# A minibinder on the helix and strand surface of AmaP

The binder covered a surface of AmaP, the staphylococcal alkaline shock response membrane anchor protein, where two helices lay beside a short pair of strands. This surface offered aromatic and aliphatic side chains, an open backbone edge and several charges.

The target sequence, possibly a single domain, was: IILVFSLFAPTHRKPGLYKFYKDGHIYISRKSIEKVVYDTMANYEQLMQPNVVTKCYSKKKKSYIDVKADFFLPDDTHARTLTENIRTDIKKNVEYFTEIPVRKLEVNVKDQKSPSSPRVL

The 92-residue starting binder was: HNSSSEEEKRARRFLKLLVELLLDIEVDDGSPSAYKAILRILARAFEELMKAGISDRKLQRLHNKVVALAASENISKEEFKRILNEVKAFVS

Predicted structure:
């Protein structure tokens, strides 16, 4: 029974990116890709509390990466141009490092008035 | 120009990160194709650094070594590790 369930269960691969070649493969960790994203975002001093999540899809013929980045901005920051520049830079640097296309790239500016600790009255 | 100097600092920081990450990549032993792929990324990174205006004889010499090794037919694990360690020493 366990062997039968193993045949139908998803393969337990590491969550990062596998790149396959004729004579072997390489494995790039998800954390390494996220470090590239964080380094890219570090060029923008206005960003507060950046958070990055990546997901890798490793296929022999067509691999891709999804990236979600979110952060806070100071009040009165011109977010539209900033987020477009960040999106462009993230795509460029991740694709430079991995040589795998970024399929989905989500850049979100979070609300600065996020819920605080409960008030003690 | 201050903006040119800032661009150079960003490029150097990114190259240092790339080298650190390339050193941590898990690679099947005896995979010349995988070694070539990693060296190709590194060679492009050096080219971008030189385009950004970094003129250094050590950089040029090291770039030539990386390109030559990436073009060779059979790259040993020891040659690969040796060149990565040389690059790491350079970007430190």
């Amino acid at each position: 029974i366990i062997l039968v369930f193993s045949l139908f269960a998803p393969t337990h691969r590491k969550p990062g990116l596998y790149k396959f070649y004729k004579d072997g493969h390489i494995y790039i960790s998800r954390k390494s890709i996220e470090k590239v994203v964080y380094d890219t975002m570090a060029n923008y001093e206005q960003l507060m509390q950046p958070n990055v999540v990546t997901k890798c899809y490793s296929k022999k013929k067509k691999s891709y990466i999804d990236v979600k980045a979110d952060f806070f901005l100071p009040d009165d920051t011109h977010a539209r141009t900033l987020t477009e520049n960040i999106r462009t830079d993230i795509k460029k640097n991740v694709e430079y490092f991995t040589e795998i296309p970024v399929r989905k790239l989500e850049v979100n500016v979070k609300d600065q008035k996020s819920p605080s600790s409960p008030r003690v009255l | 120009h201050n903006s040119s100097s800032e661009e150079e600092k960003r490029a150097r920081r990114f190259l240092k990160l790339l080298v650190e990450l390339l050193l941590d990549i898990e690679v099947d032993d005896g995979s010349p194709s995988a070694y070539k792929a990693i060296l190709r990324i590194l060679a492009r990174a050096f080219e971008e650094l030189m385009k950004a205006g970094i003129s250094d004889r050590k950089l040029q010499r090291l770039h030539n070594k990386v390109v030559a090794l990436a073009a060779s037919e059979n790259i040993s694990k020891e040659e690969f590790k040796r060149i990565l360690n040389e690059v790491k020493a350079f970007v430190s």

In the starting design, the binder's first helix lay across target Lys35, Asp39, Tyr96 and Phe97. The following loop paired with the backbone of target His25 and Tyr27, and the second helix ran from target Tyr21 and Asp23 to Glu99 and Tyr96.

Nothing was measured in a laboratory: every structure and effect was a computed prediction. Each mutant was built on and compared with the reference, the best design up to that point, and its edits were discarded unless stated otherwise.

## I25W/S33W

The I25W/S33W mutant was predicted to be deleterious. In the binder loop, Trp25 kept the isoleucine's contacts with target Ile26 and Ile28 and added Phe97. Early in the second helix, Trp33 reached target Lys22 but gave up the serine's side-chain hydrogen bond to Asp23. That loss, or the repacking of neighbours around two bulky rings, may have outweighed the added contact.

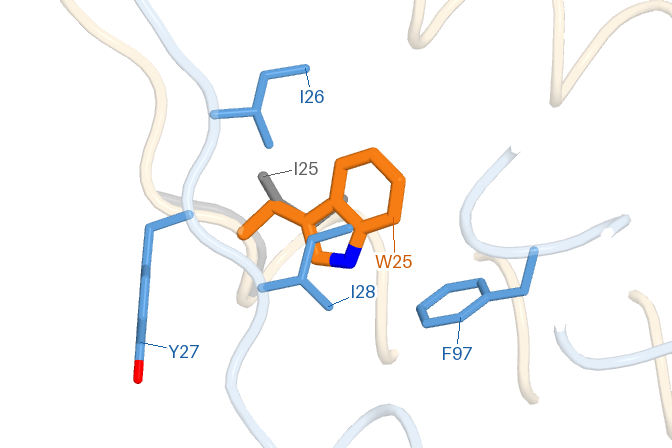
The I25W edit, with the old side chain gray, the new one orange, and target Ile26, Tyr27, Ile28 and Phe97 blue. These views use one predicted model apiece and draw its polar contacts as dashes; a bond that most other predictions lack is treated as absent in the text.

## F14P/L17M

Editing the first helix with F14P/L17M was also predicted to be deleterious. Pro14 lost the phenylalanine's packing against target Asn93 and Tyr96, while Met17 touched only target Asp39, where leucine had also covered Lys35 and Val36. Proline lacks a backbone amide hydrogen and may additionally have disturbed the helix.

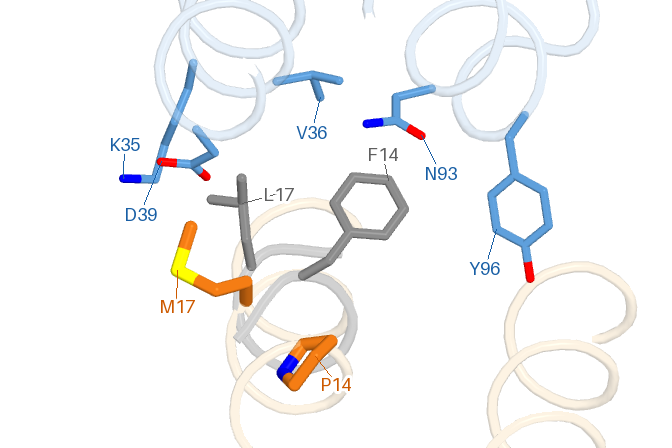
L17M and F14P beside target Lys35, Val36, Asp39, Asn93 and Tyr96.

## E26D/I38T

For E26D/I38T, the predicted effect was deleterious. Binder Asp26 preserved the salt bridge to target Lys14 and the backbone pairing with Tyr27, and binder residue 38 only grazed target Ile26 before and after. These contacts did not explain the result, although elsewhere binder Arg40 lost its salt bridge to target Glu99.

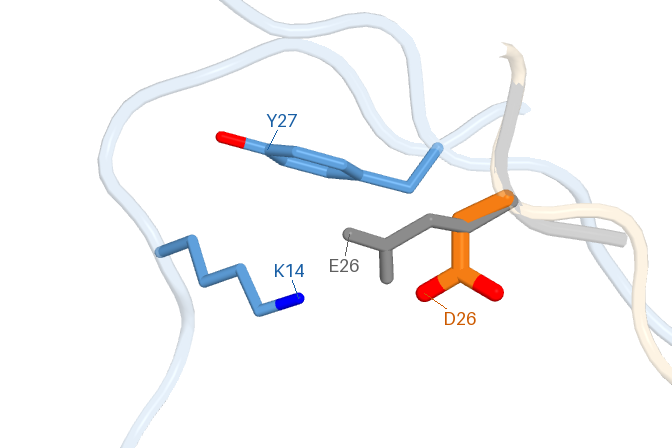
E26D with target Lys14 and Tyr27.

## M50E/F80V

M50E/F80V was predicted to be beneficial, and both edits were carried into a new reference. Neither position, in the binder's second and fourth helices respectively, made a lasting contact with the target before or after. The interface offered no explanation, leaving an indirect effect on the binder's fold as one possibility.

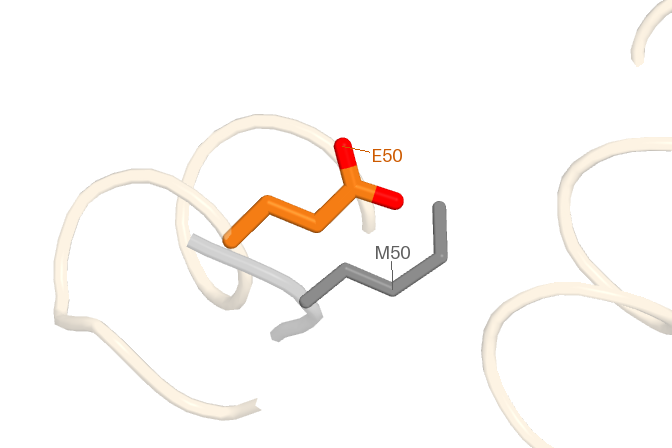
M50E, with no target residue near enough to be drawn.

## S31H/E48A

Against this reference, S31H/E48A was predicted to be strongly deleterious. In the loop, His31 still bonded to the backbone of target Asp23 but lost the serine's bond to its side chain. In the second helix, Ala48 barely reached target Tyr96, which glutamate had both touched and hydrogen-bonded. Binder Asp28 also lost its backbone pairing with target His25, suggesting a disturbance along the loop.

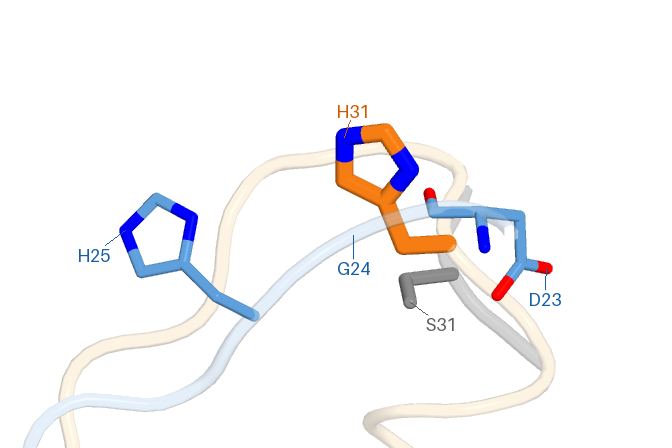
S31H near target Asp23, Gly24 and His25.

## L22G/V27I

The prediction for L22G/V27I was strongly deleterious. Glycine removed the side chain through which binder Leu22 had rested on target Phe97, whereas Ile27 in the loop met target Ile26 as valine had. Lost hydrophobic cover and glycine's low helix propensity were plausible causes, but the edits were not tested separately.

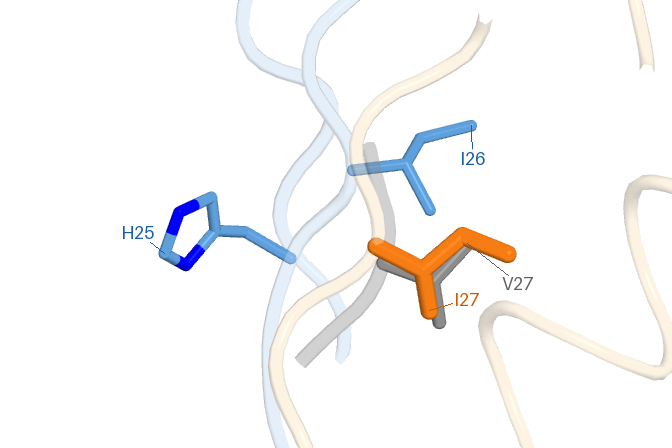
V27I beside target His25 and Ile26.

## L21V/E48N

Combining L21V/E48N was likewise predicted to be strongly deleterious. Binder Val21 retained the leucine's partners, target Ser32 and Phe97, while Asn48 lost the hydrogen bond to target Tyr96. Contacts from the first helix to target Asn43, Asn93 and the Asp39 backbone were also lost, so the shorter, branched valine may have altered how that helix sat.

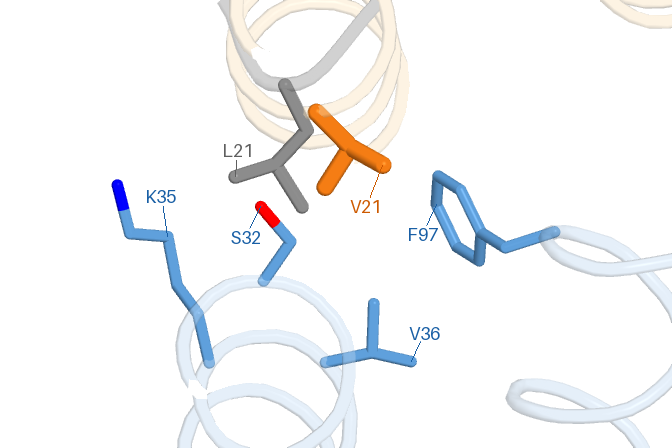
L21V among target Ser32, Lys35, Val36 and Phe97.

## I41V/E48R

I41V/E48R was predicted to be neutral, and the reference was retained. In the second helix, the smaller Val41 left target Phe97 but stayed against Glu99. Arg48 exchanged target Tyr96 for a hydrogen bond to Asn93, close to the like charge of target Lys92. Gains and losses may have balanced, and the bond from position 48 to Tyr96 appeared replaceable.

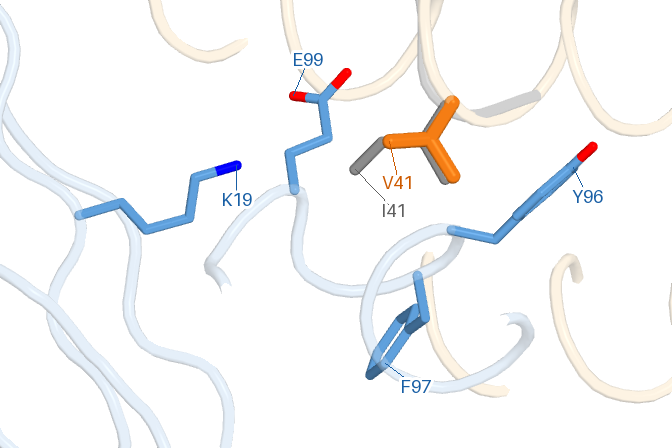
I41V with target Lys19, Tyr96, Phe97 and Glu99.

## A34V/I41F

Enlarging two second-helix residues in A34V/I41F was predicted to be strongly deleterious. Val34 extended beyond target Tyr21 to Gly24, His25 and Ile26, and Phe41 traded target Glu99 for Tyr96. Meanwhile, binder Glu26 lost its salt bridge to target Lys14 and its pairing with Tyr27. The added bulk may have pushed the loop off the strand.

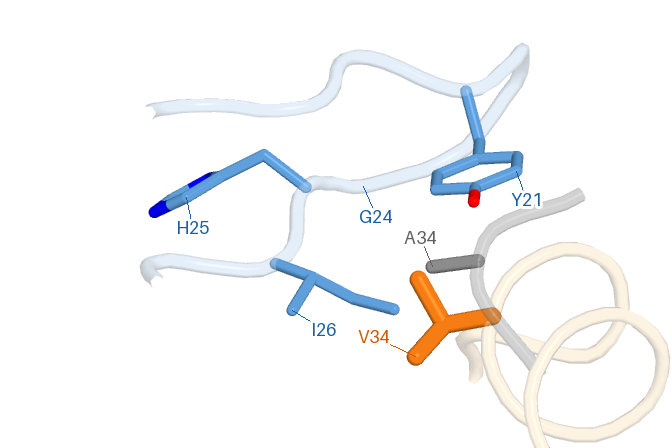
A34V facing target Tyr21, Gly24, His25 and Ile26.

## L21P/A37L

A strongly deleterious effect was predicted for L21P/A37L. Binder Pro21 kept target Phe97 but exchanged Ser32 for Val36, and Leu37 met target Ile26 instead of Tyr21. Binder Arg13 lost its salt bridge to target Asp39, consistent with proline distorting the first helix, although the larger residue 37 could have contributed.

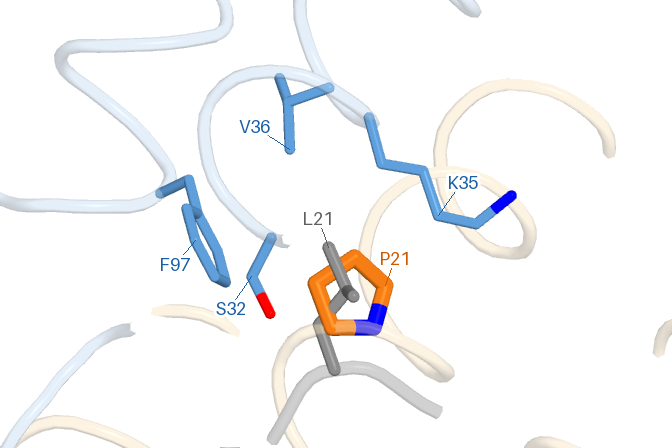
L21P alongside target Ser32, Lys35, Val36 and Phe97.

## E26V/D28H

The loop mutant E26V/D28H was predicted to be strongly deleterious. Binder Glu26 had engaged target Lys14 and Tyr27, and Asp28 had engaged target Gly24 and His25, but neither replacement held a stable contact. The binder shifted, with its Arg40 now bridging to target Asp23. This suggested that the paired loop helped set the position of the whole binder.

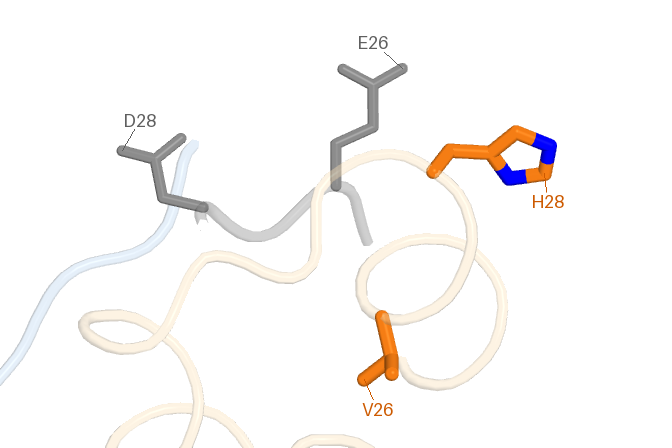
E26V and D28H, with the old binder overlaid on the new pose and no target residue close enough to be drawn.

## L17F/E26R

L17F/E26R, too, was predicted to be strongly deleterious. Binder Phe17 covered target Lys35, Val36 and Asp39 as leucine had, though nearby binder Arg13 lost hydrogen bonds. Arg26 placed a positive charge beside target Lys14, and both the salt bridge and the Tyr27 pairing disappeared. Repulsion was a likely contributor, perhaps compounded by the larger ring under the first helix.

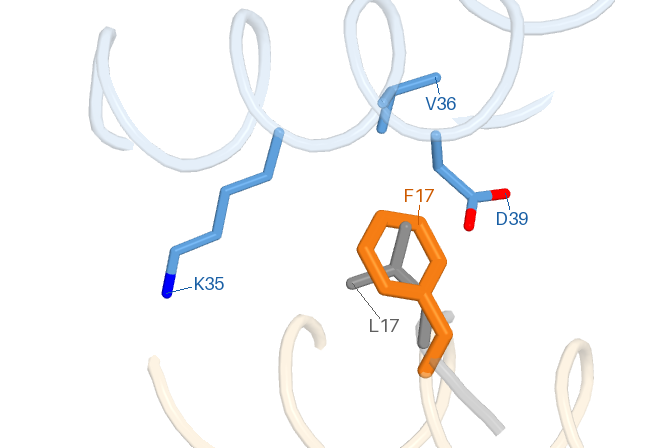
L17F against target Lys35, Val36 and Asp39.

## D28S/E48D

The D28S/E48D mutant was predicted to be beneficial and became the reference, with both edits kept. Binder Ser28 maintained backbone pairing with target His25 while giving up the bond to its side chain and the contact with Gly24. Asp48 held target Tyr96 as glutamate had. Binder Ser31 and Pro32 now packed against target Asp23, and binder Leu21 against target Lys35, although binder Arg44 lost its bridge to target Glu99. The shorter side chains may have allowed a better fit, but neither could be credited alone.

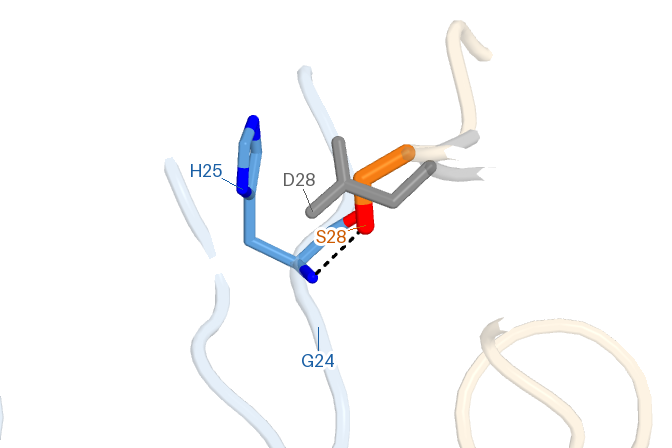
D28S beside target Gly24 and His25.

## A37H/R44K

In the second helix, A37H/R44K was predicted to be deleterious. Where alanine had simply touched target Tyr21, His37 hydrogen-bonded to it and to the Phe97 backbone, and reached target Lys19, Ile26 and Glu99. Lys44 kept target Tyr96 and restored a salt bridge to Glu99. These gains did not explain the decline, though binder Val27 parted from target Ile26, possibly through crowding.

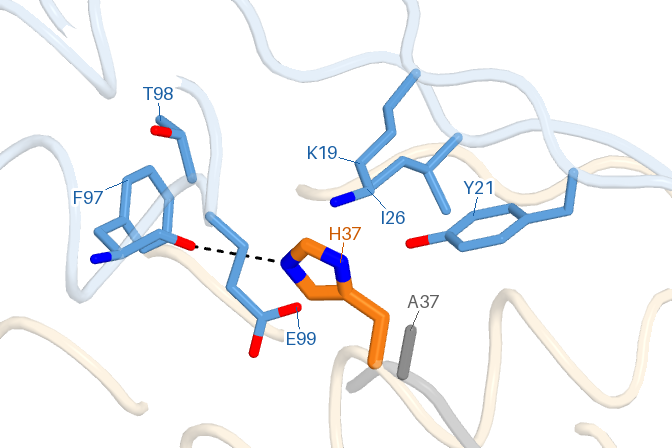
A37H among target Lys19, Tyr21, Ile26, Phe97, Thr98 and Glu99.

## L18E/A34Q

With L18E/A34Q, the predicted effect was strongly deleterious. In the first helix, Glu18 lost the leucine's contact with target Tyr96 and set a charge against Phe97, a poor match for a nonpolar ring. Gln34 spread from target Tyr21 to Gly24, His25 and Ile26, while neighbouring binder residues lost contacts with target Asp23 and Ile26. As with valine, position 34 seemed short of room.

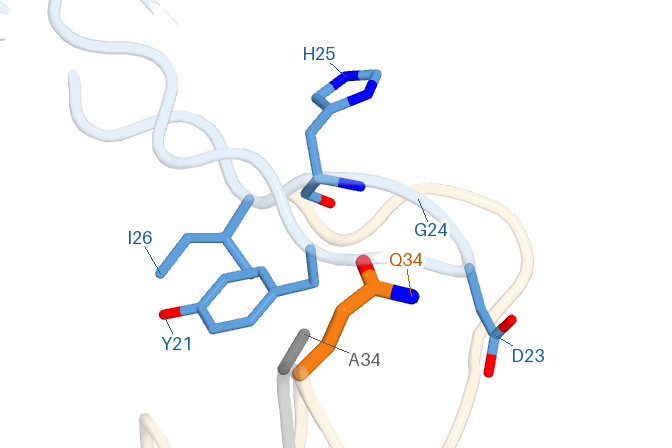
A34Q with target Tyr21, Asp23, Gly24, His25 and Ile26.

## R40N/R44H

Replacing two second-helix arginines in R40N/R44H was predicted to be deleterious. Asn40 could not keep the salt bridge to target Glu99, and His44 only brushed target Tyr96, where the arginine had packed and made a backbone hydrogen bond. Reduced reach and positive charge probably loosened this edge of the interface.

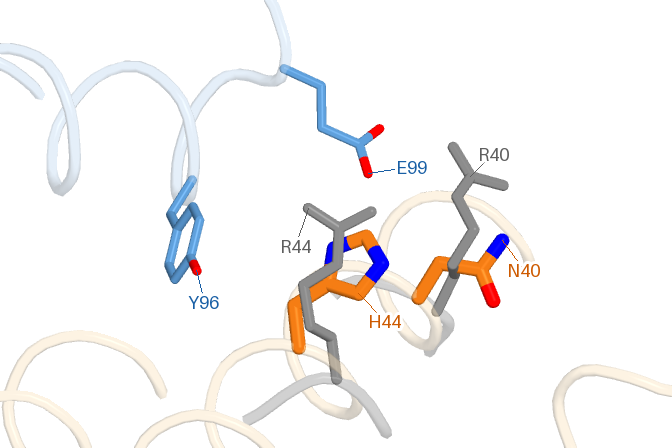
R44H and R40N near target Tyr96 and Glu99.

## L17K/R44W

L17K/R44W was predicted to be strongly deleterious. Binder Lys17 left target Lys35 and touched only Asp39, while Trp44 stayed against target Tyr96 without the backbone hydrogen bond. Binder Arg13 lost its bonds to target Asp39 and Asn43. A new positive charge near both that arginine and target Lys35 may have unsettled the patch.

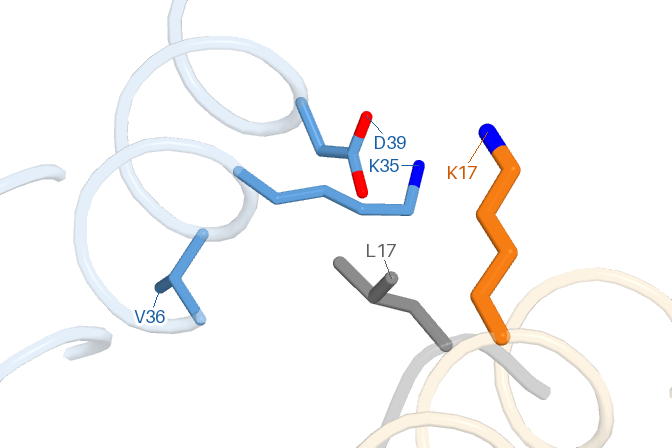
L17K opposite target Lys35, Val36 and Asp39.

## F14V/E26Q

A deleterious effect was predicted for F14V/E26Q. Binder Val14 touched target Phe97 in place of Asn93 and Tyr96. Gln26 preserved pairing with target Tyr27 but reduced the Lys14 salt bridge to a hydrogen bond. Loss of the ring, the charge or both could have been responsible.

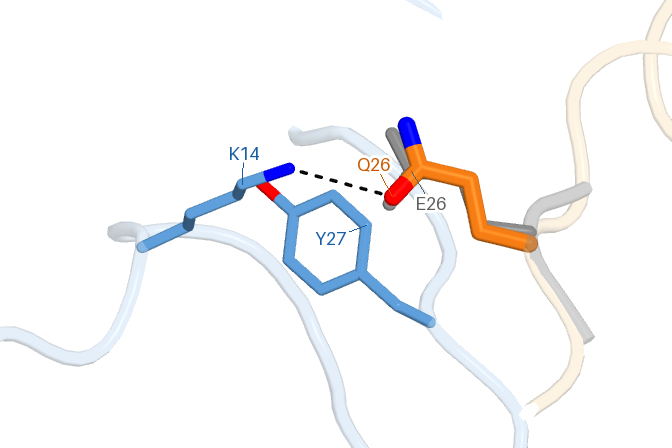
E26Q beside target Lys14 and Tyr27.

## M50E/F80V/D28S/E48D and the preferences of AmaP

The best design carried M50E/F80V/D28S/E48D. It was predicted to improve on the start, and its interface was modelled with confidence.

Its sequence was: HNSSSEEEKRARRFLKLLVELLLDIEVSDGSPSAYKAILRILARAFEDLEKAGISDRKLQRLHNKVVALAASENISKEEVKRILNEVKAFVS

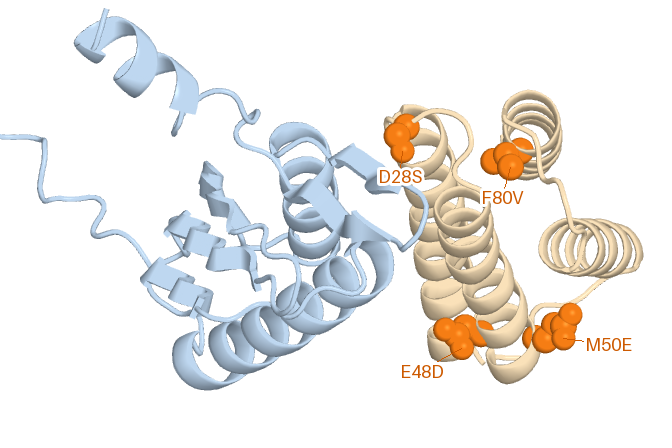
The final complex, with the target pale blue, the binder pale orange and side chains differing from the start as orange spheres.

Because edits came in pairs, preferences at single positions remained inferences. On the binder's first helix, the predictions favoured a hydrophobic face of Phe14 and leucines 17, 18, 21 and 22 over the target helices, including Tyr96 and Phe97, with binder Arg13 bridging to target Asp39. In the loop, they favoured backbone pairing with target His25 and Tyr27, glutamate at 26 opposite target Lys14, serine at 28, and serines at 31 and 33 bonded to target Asp23. On the second helix, they favoured small alanines at 34 and 37 against target Tyr21, arginines at 40 and 44 near target Glu99 and Tyr96, and aspartate at 48, although arginine was tolerated there alongside I41V.

The predictions disfavoured mutants that put proline, glycine or charge into the first helix's hydrophobic face, a positive residue beside target Lys14, or extra bulk at binder positions 33, 34 and 37, even when that bulk added contacts.